The target is a bacterial protein containing a DUF3081 domain. The site on it combines an exposed loop rich in aspartate and tyrosine, a second loop carrying phenylalanine and histidine, nearby strands and one face of a helix.

Target sequence: MKNELDPAKILHAYEVVMEHGTPTEHGKIYEGIEAFADYDGYNVYMRGNGVELKVGFHNTYHLEYDQEHLRDSFLKKVAMLSK

The binder is an antibody Fv, with this starting sequence: VH: EVQLVQSGAEVKKPGSSVKVSCKASGGTFSNFIISWVRQAPGQGLEWMGVIYIRDGDTNYAQKFQGRVTITADESTSTAYMELSSLRSEDTAVYYCARKKRRRSGYDYWGQGTLVTVSS VL: NFMLTQPHSVSESPGKTVTISCTRSSGYIDSKILQWYQQRPGSAPTTVIYEANKRPSGVPDRFSGSIDSSSNSASLTISGLKTEDEADYYCQSYDVILKSSVFGGGTKLTVL

Predicted complex (target, then binder):
């Protein structure tokens, strides 16, 4: 479960959100996923509907979620955007 | 209040290495994010790499991958940049620059170190 | 990988207004990680704008910045030009994927 997504694919989904999304306070939102980076560039975040995905500096990731079914739905969306 | 003081100018031969130092005073060095940026004569600014002091994490521009090593010594509040296999096109002024955590820009720069590579 | 493109040079008379552009070649220009630096001859760069439109303490309000999302560009505007504004100006952003800073090619401002 911790290694379900390739960090490179996650970052590609980030790029898709930034290209197609609409502005938010921190970054952009597209297809229910908000994406942004730390101001110092250390971490990248993608979040929506009770799920937050953080990609660390060395391209490891951490996933926080309220419910498993929300996590699964979120990861499916991220995988779709990474294509 | 932060000040970055770099080592003096160097003249090097092709194929050798150079190690430039950047000593910080003021602030809390462990919270610094130090980048190295060079500027060839008459040219623009070129980012070489970064060290996040607290975490020890480094990243290098692809152009310099394999030739550059950025390190830090917290006991002396000093960052270092070493560039190996020097060529004439490495002749430049080398700057260290600090970014604070959770900040996007470089707020303090060293004075620059001229490295001349000549045969 | 993206590039930031600036005009090579601009010139204008004292008291007038100049605008220096910075265009990102691909992706999205992000105001939160967009800076402008001034570099006088023989000196290290100094920040004149950070986060696209904010001024550090000590930078006069005649320096301003903006973003145009439709052209994927940022602008540095200097009004009331003074001879001391003659310098090179660089925009800078961050490549989130490569985890690297990206500088524009620089613009030489001449005040005539």
């Amino acid at each position: 479960m911790k290694n379900e997504l390739d960090p490179a694919k996650i970052l590609h989904a980030y790029e898709v959100v930034m290209e197609h999304g609409t502005p938010t306070e921190h970054g952009k939102i597209y297809e229910g996923i908000e994406a942004f980076a730390d101001y110092d560039g250390y971490n990248v975040y993608m979040r929506g509907n009770g799920v937050e995905l953080k990609v660390g500096f060395h391209n490891t990731y951490h996933l926080e979620y309220d419910q498993e079914h929300l996590r699964d739905s979120f990861l499916k969306k991220v995988a779709m955007l990474s294509k | 209040e932060v000040q970055l003081v770099q080592s003096g100018a160097e003249v090097k031969k092709p194929g050798s290495s150079v190690k430039v130092s950047c000593k910080a005073s003021g602030g809390t060095f462990s919270n610094f994010i130090i980048s190295w940026v060079r500027q060839a004569p008459g040219q623009g600014l070129e980012w070489m790499g970064v060290i996040y002091i607290r975490d020890g994490d480094t990243n290098y521009a692809q152009k310099f991958q394999g030739r550059v090593t950025i390190t830090a010594d917290e006991s002396t509040s000093t960052a270092y940049m070493e560039l190996s296999s020097l060529r004439s096109e490495d002749t430049a002024v080398y700057y260290c620059a600090r970014k604070k955590r959770r900040r996007s820009g470089y707020d303090y720069w060293g004075q620059g170190t001229l490295v001349t590579v000549s045969s | 990988n993206f590039m930031l493109t600036q005009p090579h040079s601009v010139s204008e008379s004292p008291g007038k207004t100049v605008t220096i552009s910075c265009t990102r070649s691909s992706g999205y220009i992000d105001s939160k990680i967009l800076q402008w630096y001034q570099q006088r001859p023989g000196s290290a760069p100094t920040t004149v704008i950070y986060e696209a439109n904010k001024r550090p303490s000590g930078v006069p309000d005649r320096f301003s910045g903006s973003i145009d999302s439709s052209s994927n560009s940022a602008s540095l505007t200097i009004s009331g030009l003074k001879t001391e504004d003659e310098a090179d100006y660089y925009c800078q952003s961050y490549d989130v994927i490569l985890k690297s800073s990206v500088f524009g090619g620089g613009t030489k401002l001449t005040v005539l």

Numbering runs sequentially along each chain. At the start, the heavy chain meets target Y39, D40, Y42, F57 and H58, while the light chain touches the same two loops and reaches the helix around target Y14. Each design in this ranked series adds one mutation to the current lead, the best design so far, and is compared with it. All complexes are modelled and all binding outcomes are predicted from them, with nothing measured.

Problem: Heavy K99, in CDR-H3, lies against target D40 and hydrogen bonds to its backbone. What does heavy K99N do?

Solution: Predicted affinity falls sharply, and the model cannot place the antibody reliably. Asparagine is shorter than lysine and uncharged, so it probably lacks both the reach and the attraction to this acidic loop.

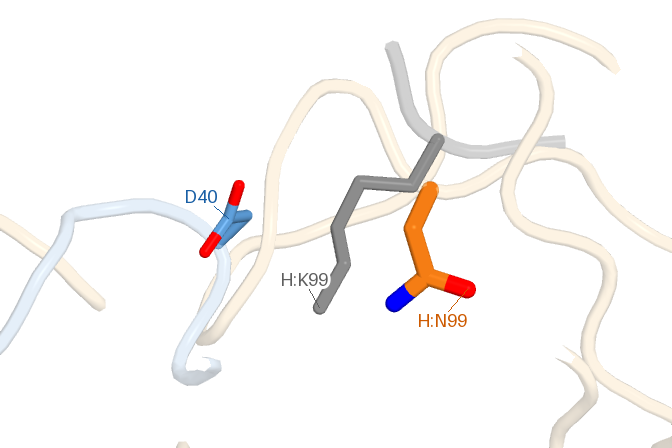
Heavy K99N is overlaid on the lead's pose near target D40, with the old side chain gray, the new one orange and the target blue. Each close-up shows one of several predicted models, with close polar atoms joined by dashes; the text follows the consensus of the predictions, so the two can differ.

Problem: Heavy Y52, in CDR-H2, hydrogen bonds to the backbone of target D40 and rests against target Y42 and F57. How does heavy Y52I fare?

Solution: This design is less likely to bind, by the model. No dependable pose emerges, but isoleucine has neither the hydroxyl nor the aromatic ring, and either loss could matter.

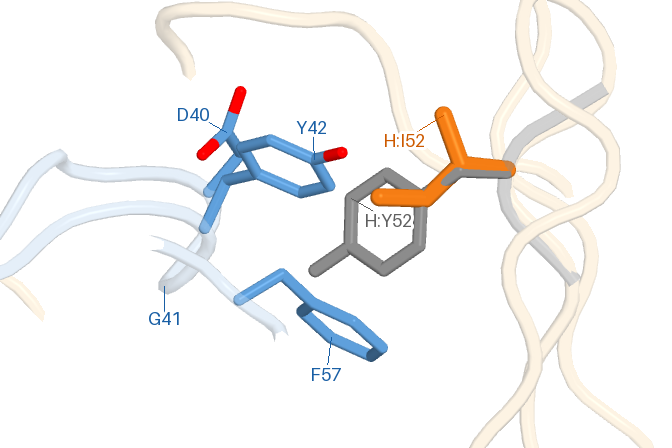
Heavy Y52I is overlaid on the lead's pose beside target D40, Y42 and F57.

Problem: Heavy R101, in CDR-H3, only grazes target D40. What follows from heavy R101Y?

Solution: The mutation is predicted to be severely damaging, and the pose becomes uncertain. So faint a contact does not explain the loss. Arginine may attract the acidic loop from a distance or help shape CDR-H3.

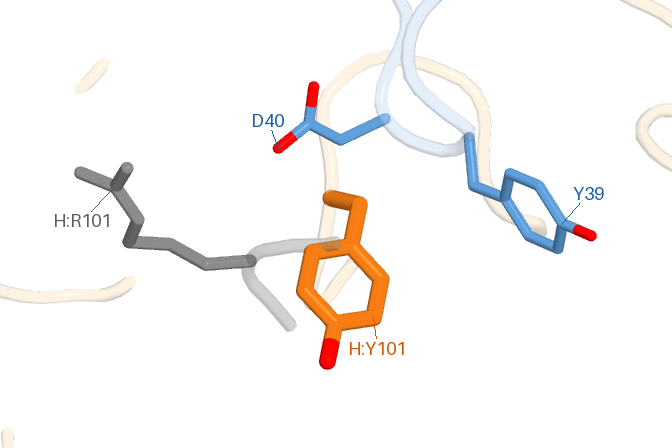
Heavy R101Y is placed on the lead's pose near target Y39 and D40.

Problem: Heavy N59, in CDR-H2, makes marginal contact with target F57. What happens with heavy N59F?

Solution: The modelled interaction gets weaker. There is no trustworthy pose to inspect, though a bulky ring may be hard to fit at this edge of the interface.

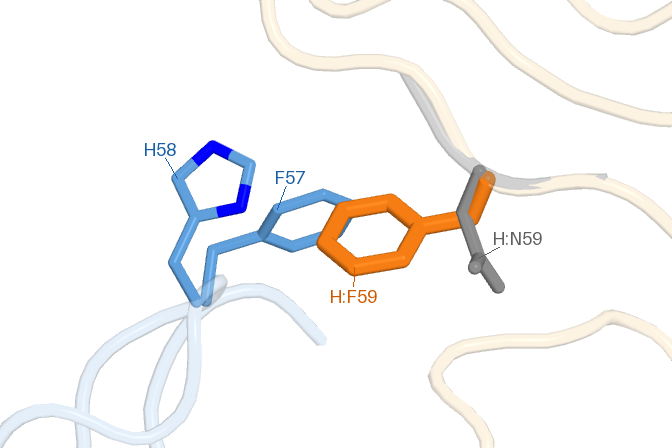
Heavy N59F is overlaid on the lead's pose next to target F57 and H58.

Problem: Heavy S104, in CDR-H3, sits against target Y39. What is the effect of heavy S104D?

Solution: Predicted affinity drops steeply, with no settled pose. Aspartate may fit poorly where serine sat, and it also brings negative charge toward an acidic loop.

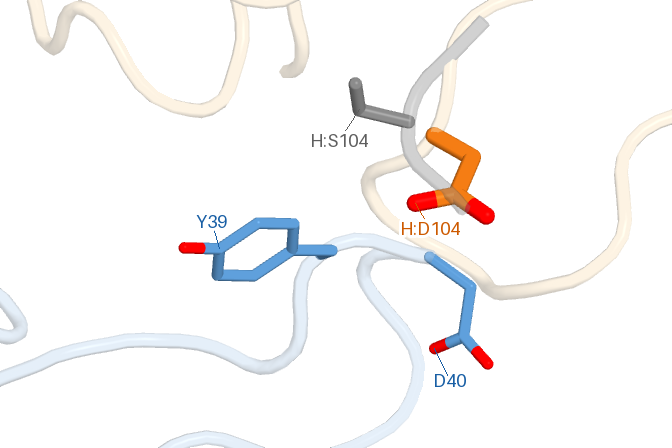
Heavy S104D is placed on the lead's pose beside target Y39 and D40.

Problem: Heavy S104G removes the serine side chain that meets target Y39. How does the model respond?

Solution: It finds this design much less likely to bind and gives no reliable placement. Glycine adds neither bulk nor charge, which suggests that serine itself contributes, through contact or by steadying the loop.

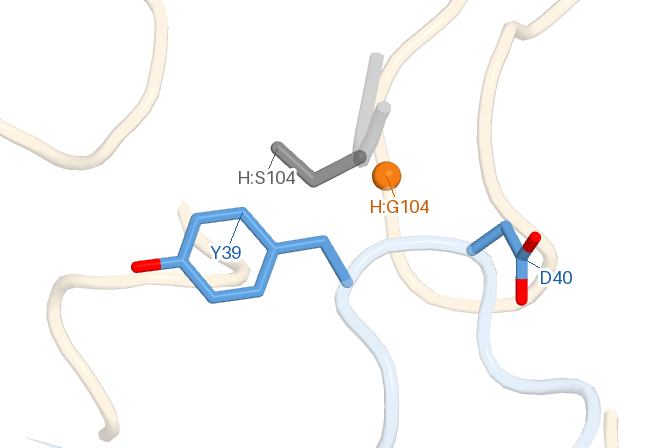
Heavy S104G is shown on the lead's pose with target Y39 and D40.

Problem: Heavy S104V swaps the same serine beside target Y39 for a branched, nonpolar residue. What is the result?

Solution: The modelled interaction gets far weaker, and the pose is again unresolved. Taken together, the three substitutions suggest that this spot prefers serine's combination of small size and a neutral hydroxyl.

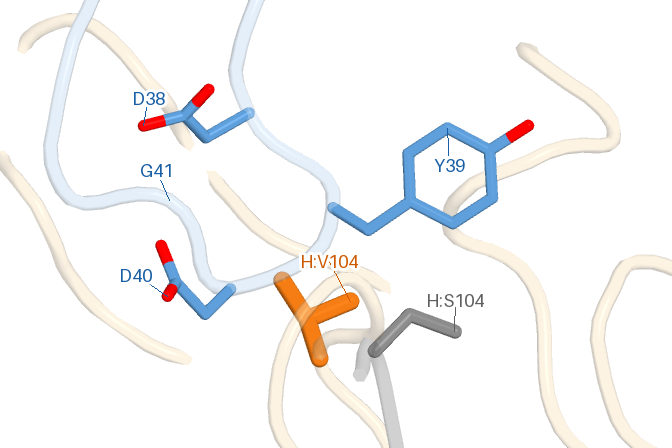
Heavy S104V is overlaid on the lead's pose along target D38 to G41.

Problem: Light Y94, in CDR-L3, touches target G41 and hydrogen bonds to its backbone. What does light Y94F change?

Solution: Predicted affinity stays about level, and the start remains the current lead. Phenylalanine contacts target D40 and G41 without the hydrogen bond, while light E51 loses contact with target Y39. The ring's packing seems sufficient here.

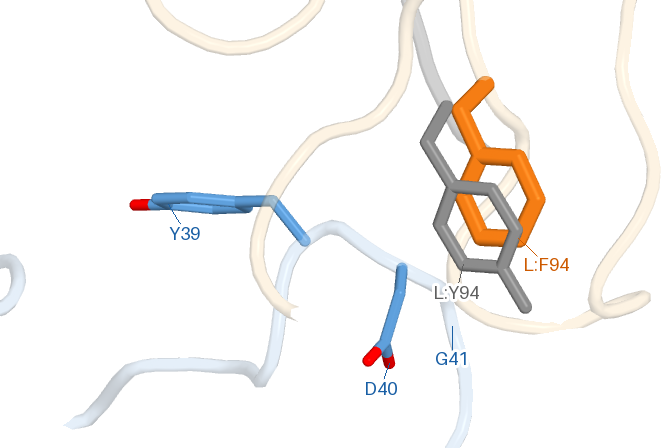
Light Y94F appears with target Y39, D40 and G41.

Problem: Heavy R102, in CDR-H3, uses its backbone to hydrogen bond to target D40. How does heavy R102G fare?

Solution: Predicted affinity rises, and this design becomes the current lead. Glycine keeps the same bond, which needs no side chain. The contacts do not explain the gain, but glycine's flexibility may let the loop sit with less strain.

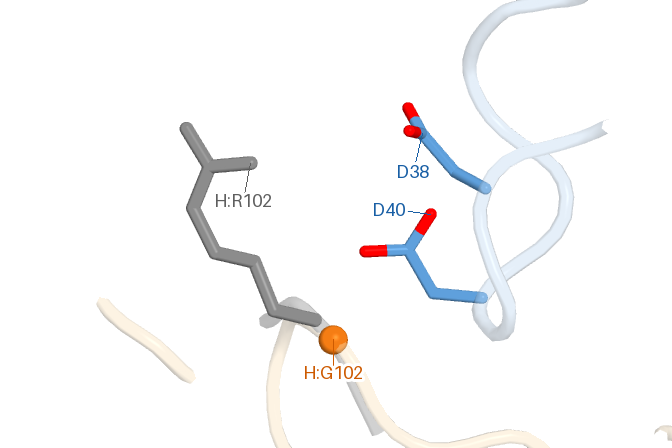
Heavy R102G is shown near target D38 and D40.

Problem: Heavy T58, in CDR-H2, just brushes target F57. What comes of heavy T58V?

Solution: The mutation is predicted to be tolerated, with no real gain, and is not kept. Valine skims target F57 and H58, and light K99 gains a hydrogen bond to the backbone of target Y42. Packing is lost between heavy D57 and target H58 and between heavy N59 and target F57, so the shifts may cancel.

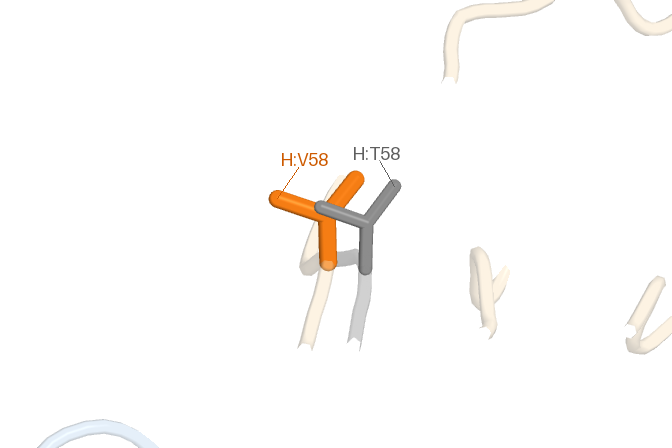
Heavy T58V is shown with no target residue close enough to draw.

Problem: Light I33, in CDR-L1, scarcely reaches target Y39. What does light I33F do?

Solution: The modelled interaction gets stronger, so light I33F joins heavy R102G in the current lead. Phenylalanine lies against target A37, Y39 and G41. Light K32 gains a hydrogen bond to the backbone of target A37, while light V96 loses contact with that residue. The ring probably fills space that isoleucine left open.

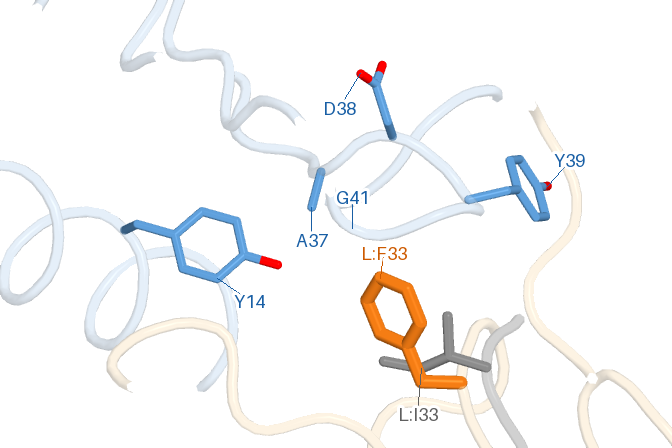
Light I33F appears among target Y14, A37, D38, Y39 and G41.

Problem: In the current lead, heavy Y52 still bonds to the backbone of target D40 and contacts target Y42 and F57. What happens with heavy Y52L?

Solution: Predicted affinity falls a long way. Leucine reaches both aromatic residues but cannot make the hydrogen bond, and heavy D55 and D57 stop packing against target Y42. Nonpolar contact alone seems unable to replace tyrosine.

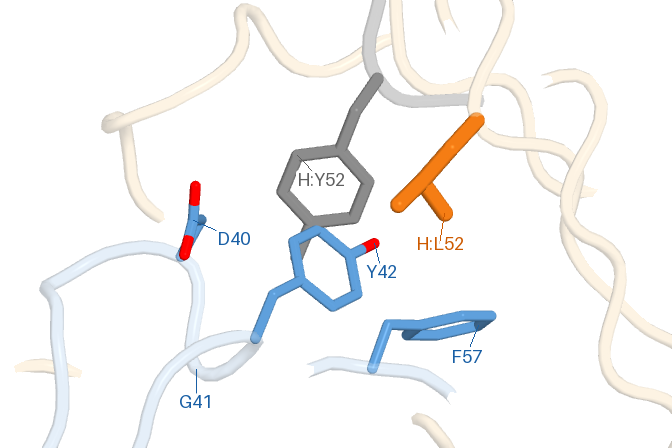
Heavy Y52L is shown with target D40, G41, Y42 and F57.

Problem: Light K99, in CDR-L3, rests against target F57. How does light K99M compare?

Solution: The modelled interaction is about as strong, and the current lead stands. Methionine touches target Y42 and F57, and light V96 regains target A37. Meanwhile heavy D57 loses its packing with target H58, and heavy K99 with target D40. At this light chain position, a long side chain may matter more than charge.

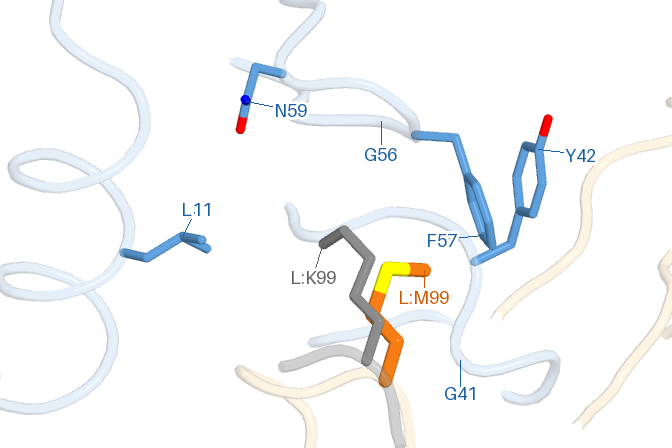
Light K99M is shown with nearby target residues, including L11, Y42 and F57.

Problem: Light V96, in CDR-L3, contacts target Y14 on the helix. What is the effect of light V96L?

Solution: By the model, this design is less likely to bind. Leucine reaches target Y14, A37 and V44, but neighbouring light I97 loses target E15. The larger side chain may nudge the loop out of its preferred fit despite touching more of the target.

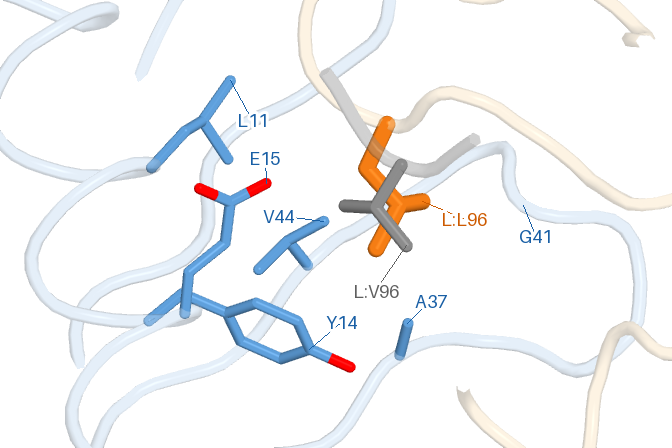
Light V96L is shown with nearby target residues, including Y14, E15, A37 and V44.

Problem: Heavy Y52V puts valine in place of the tyrosine that links the backbone of target D40 with target Y42 and F57. What follows?

Solution: The mutation is predicted to be highly damaging. Valine keeps only the contact with target Y42, and heavy D55 and D57 lose their packing there. Isoleucine, leucine and valine all fall short, which points to a need for tyrosine's reach, ring or hydroxyl without separating them.

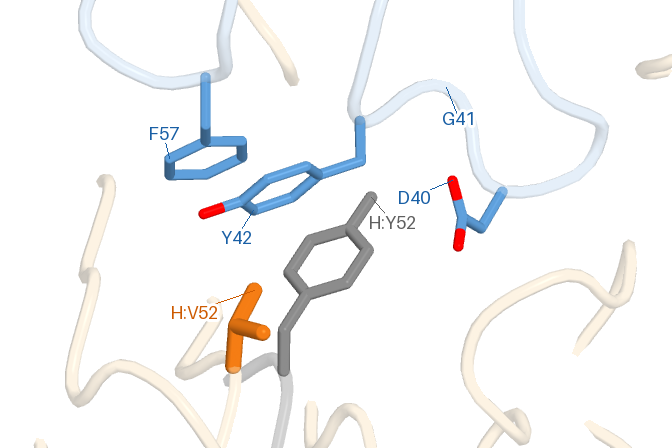
Heavy Y52V appears beside target D40, G41, Y42 and F57.

Problem: In the current lead, light Y28 of CDR-L1 hydrogen bonds to target Y14 and lies against target M18 and E19. What does light Y28V do?

Solution: It is predicted to be advantageous and is carried into the current lead. Valine touches only target E19, while light V96 regains target A37. The contacts alone do not clearly explain the gain, though a smaller residue may let the light chain settle more comfortably.

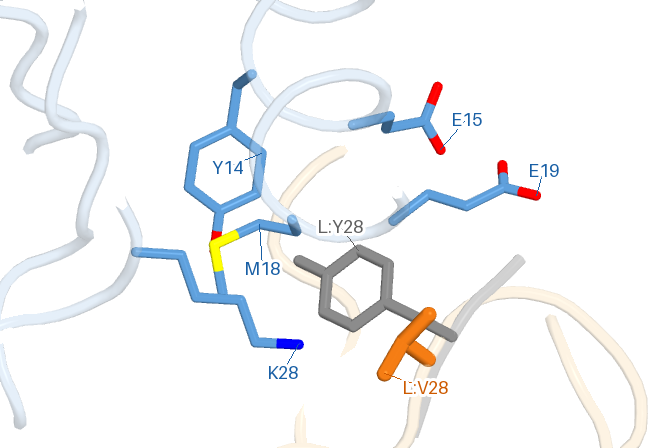
Light Y28V is shown with target Y14, E15, M18, E19 and K28.

Problem: Heavy D55, in CDR-H2, sits against target Y42. How does heavy D55I fare?

Solution: Predicted affinity falls, and the mutation is left out. Isoleucine still meets target Y42, and light V96 gains contact with target V44. New hydrogen bonds join the heavy T58 backbone to target H58, and light K99 to the backbone of target V55. These additions do not account for the loss; aspartate may simply suit the CDR-H2 turn better.

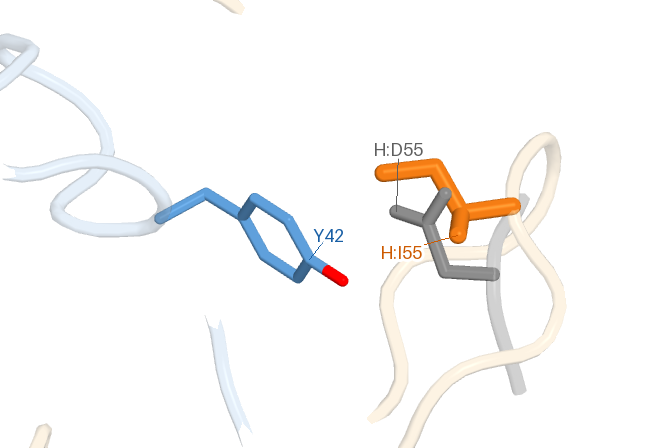
Heavy D55I appears next to target Y42.

The best design overall is heavy R102G + light I33F + light Y28V, which the model finds far more likely to bind than the start.

Final sequence: VH: EVQLVQSGAEVKKPGSSVKVSCKASGGTFSNFIISWVRQAPGQGLEWMGVIYIRDGDTNYAQKFQGRVTITADESTSTAYMELSSLRSEDTAVYYCARKKRGRSGYDYWGQGTLVTVSS VL: NFMLTQPHSVSESPGKTVTISCTRSSGVIDSKFLQWYQQRPGSAPTTVIYEANKRPSGVPDRFSGSIDSSSNSASLTISGLKTEDEADYYCQSYDVILKSSVFGGGTKLTVL

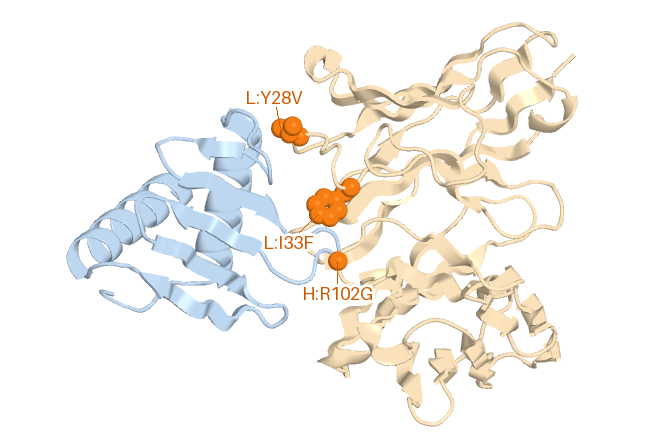
The whole final complex shows the target in pale blue and the binder in pale orange, with heavy R102G + light I33F + light Y28V as orange spheres.

The predictions favor a binder built around the target loop from Y39 to Y42. On the heavy chain, that means tyrosine at 52 to link the backbone of target D40 with target Y42 and F57, long positive side chains at 99 and 101, and serine at 104 beside target Y39. Glycine suits heavy 102, where the backbone makes the bond, and aspartate is preferred to isoleucine at heavy 55. Heavy D57 hydrogen bonds to target Y42 and H58, though no mutation tests it.

On the light chain, the predictions favor an aromatic ring at 33 against target A37 and Y39, and compact valines at 28 and 96 beside the helix. Light 94 accepts tyrosine or phenylalanine, and light 99 lysine or methionine. The changes to avoid, by the model, are aliphatic residues at heavy 52, replacing heavy K99, R101 or S104, and extra bulk at heavy 59 or light 96. Added contacts do not always raise predicted affinity here, and how well each side chain fits appears to matter more.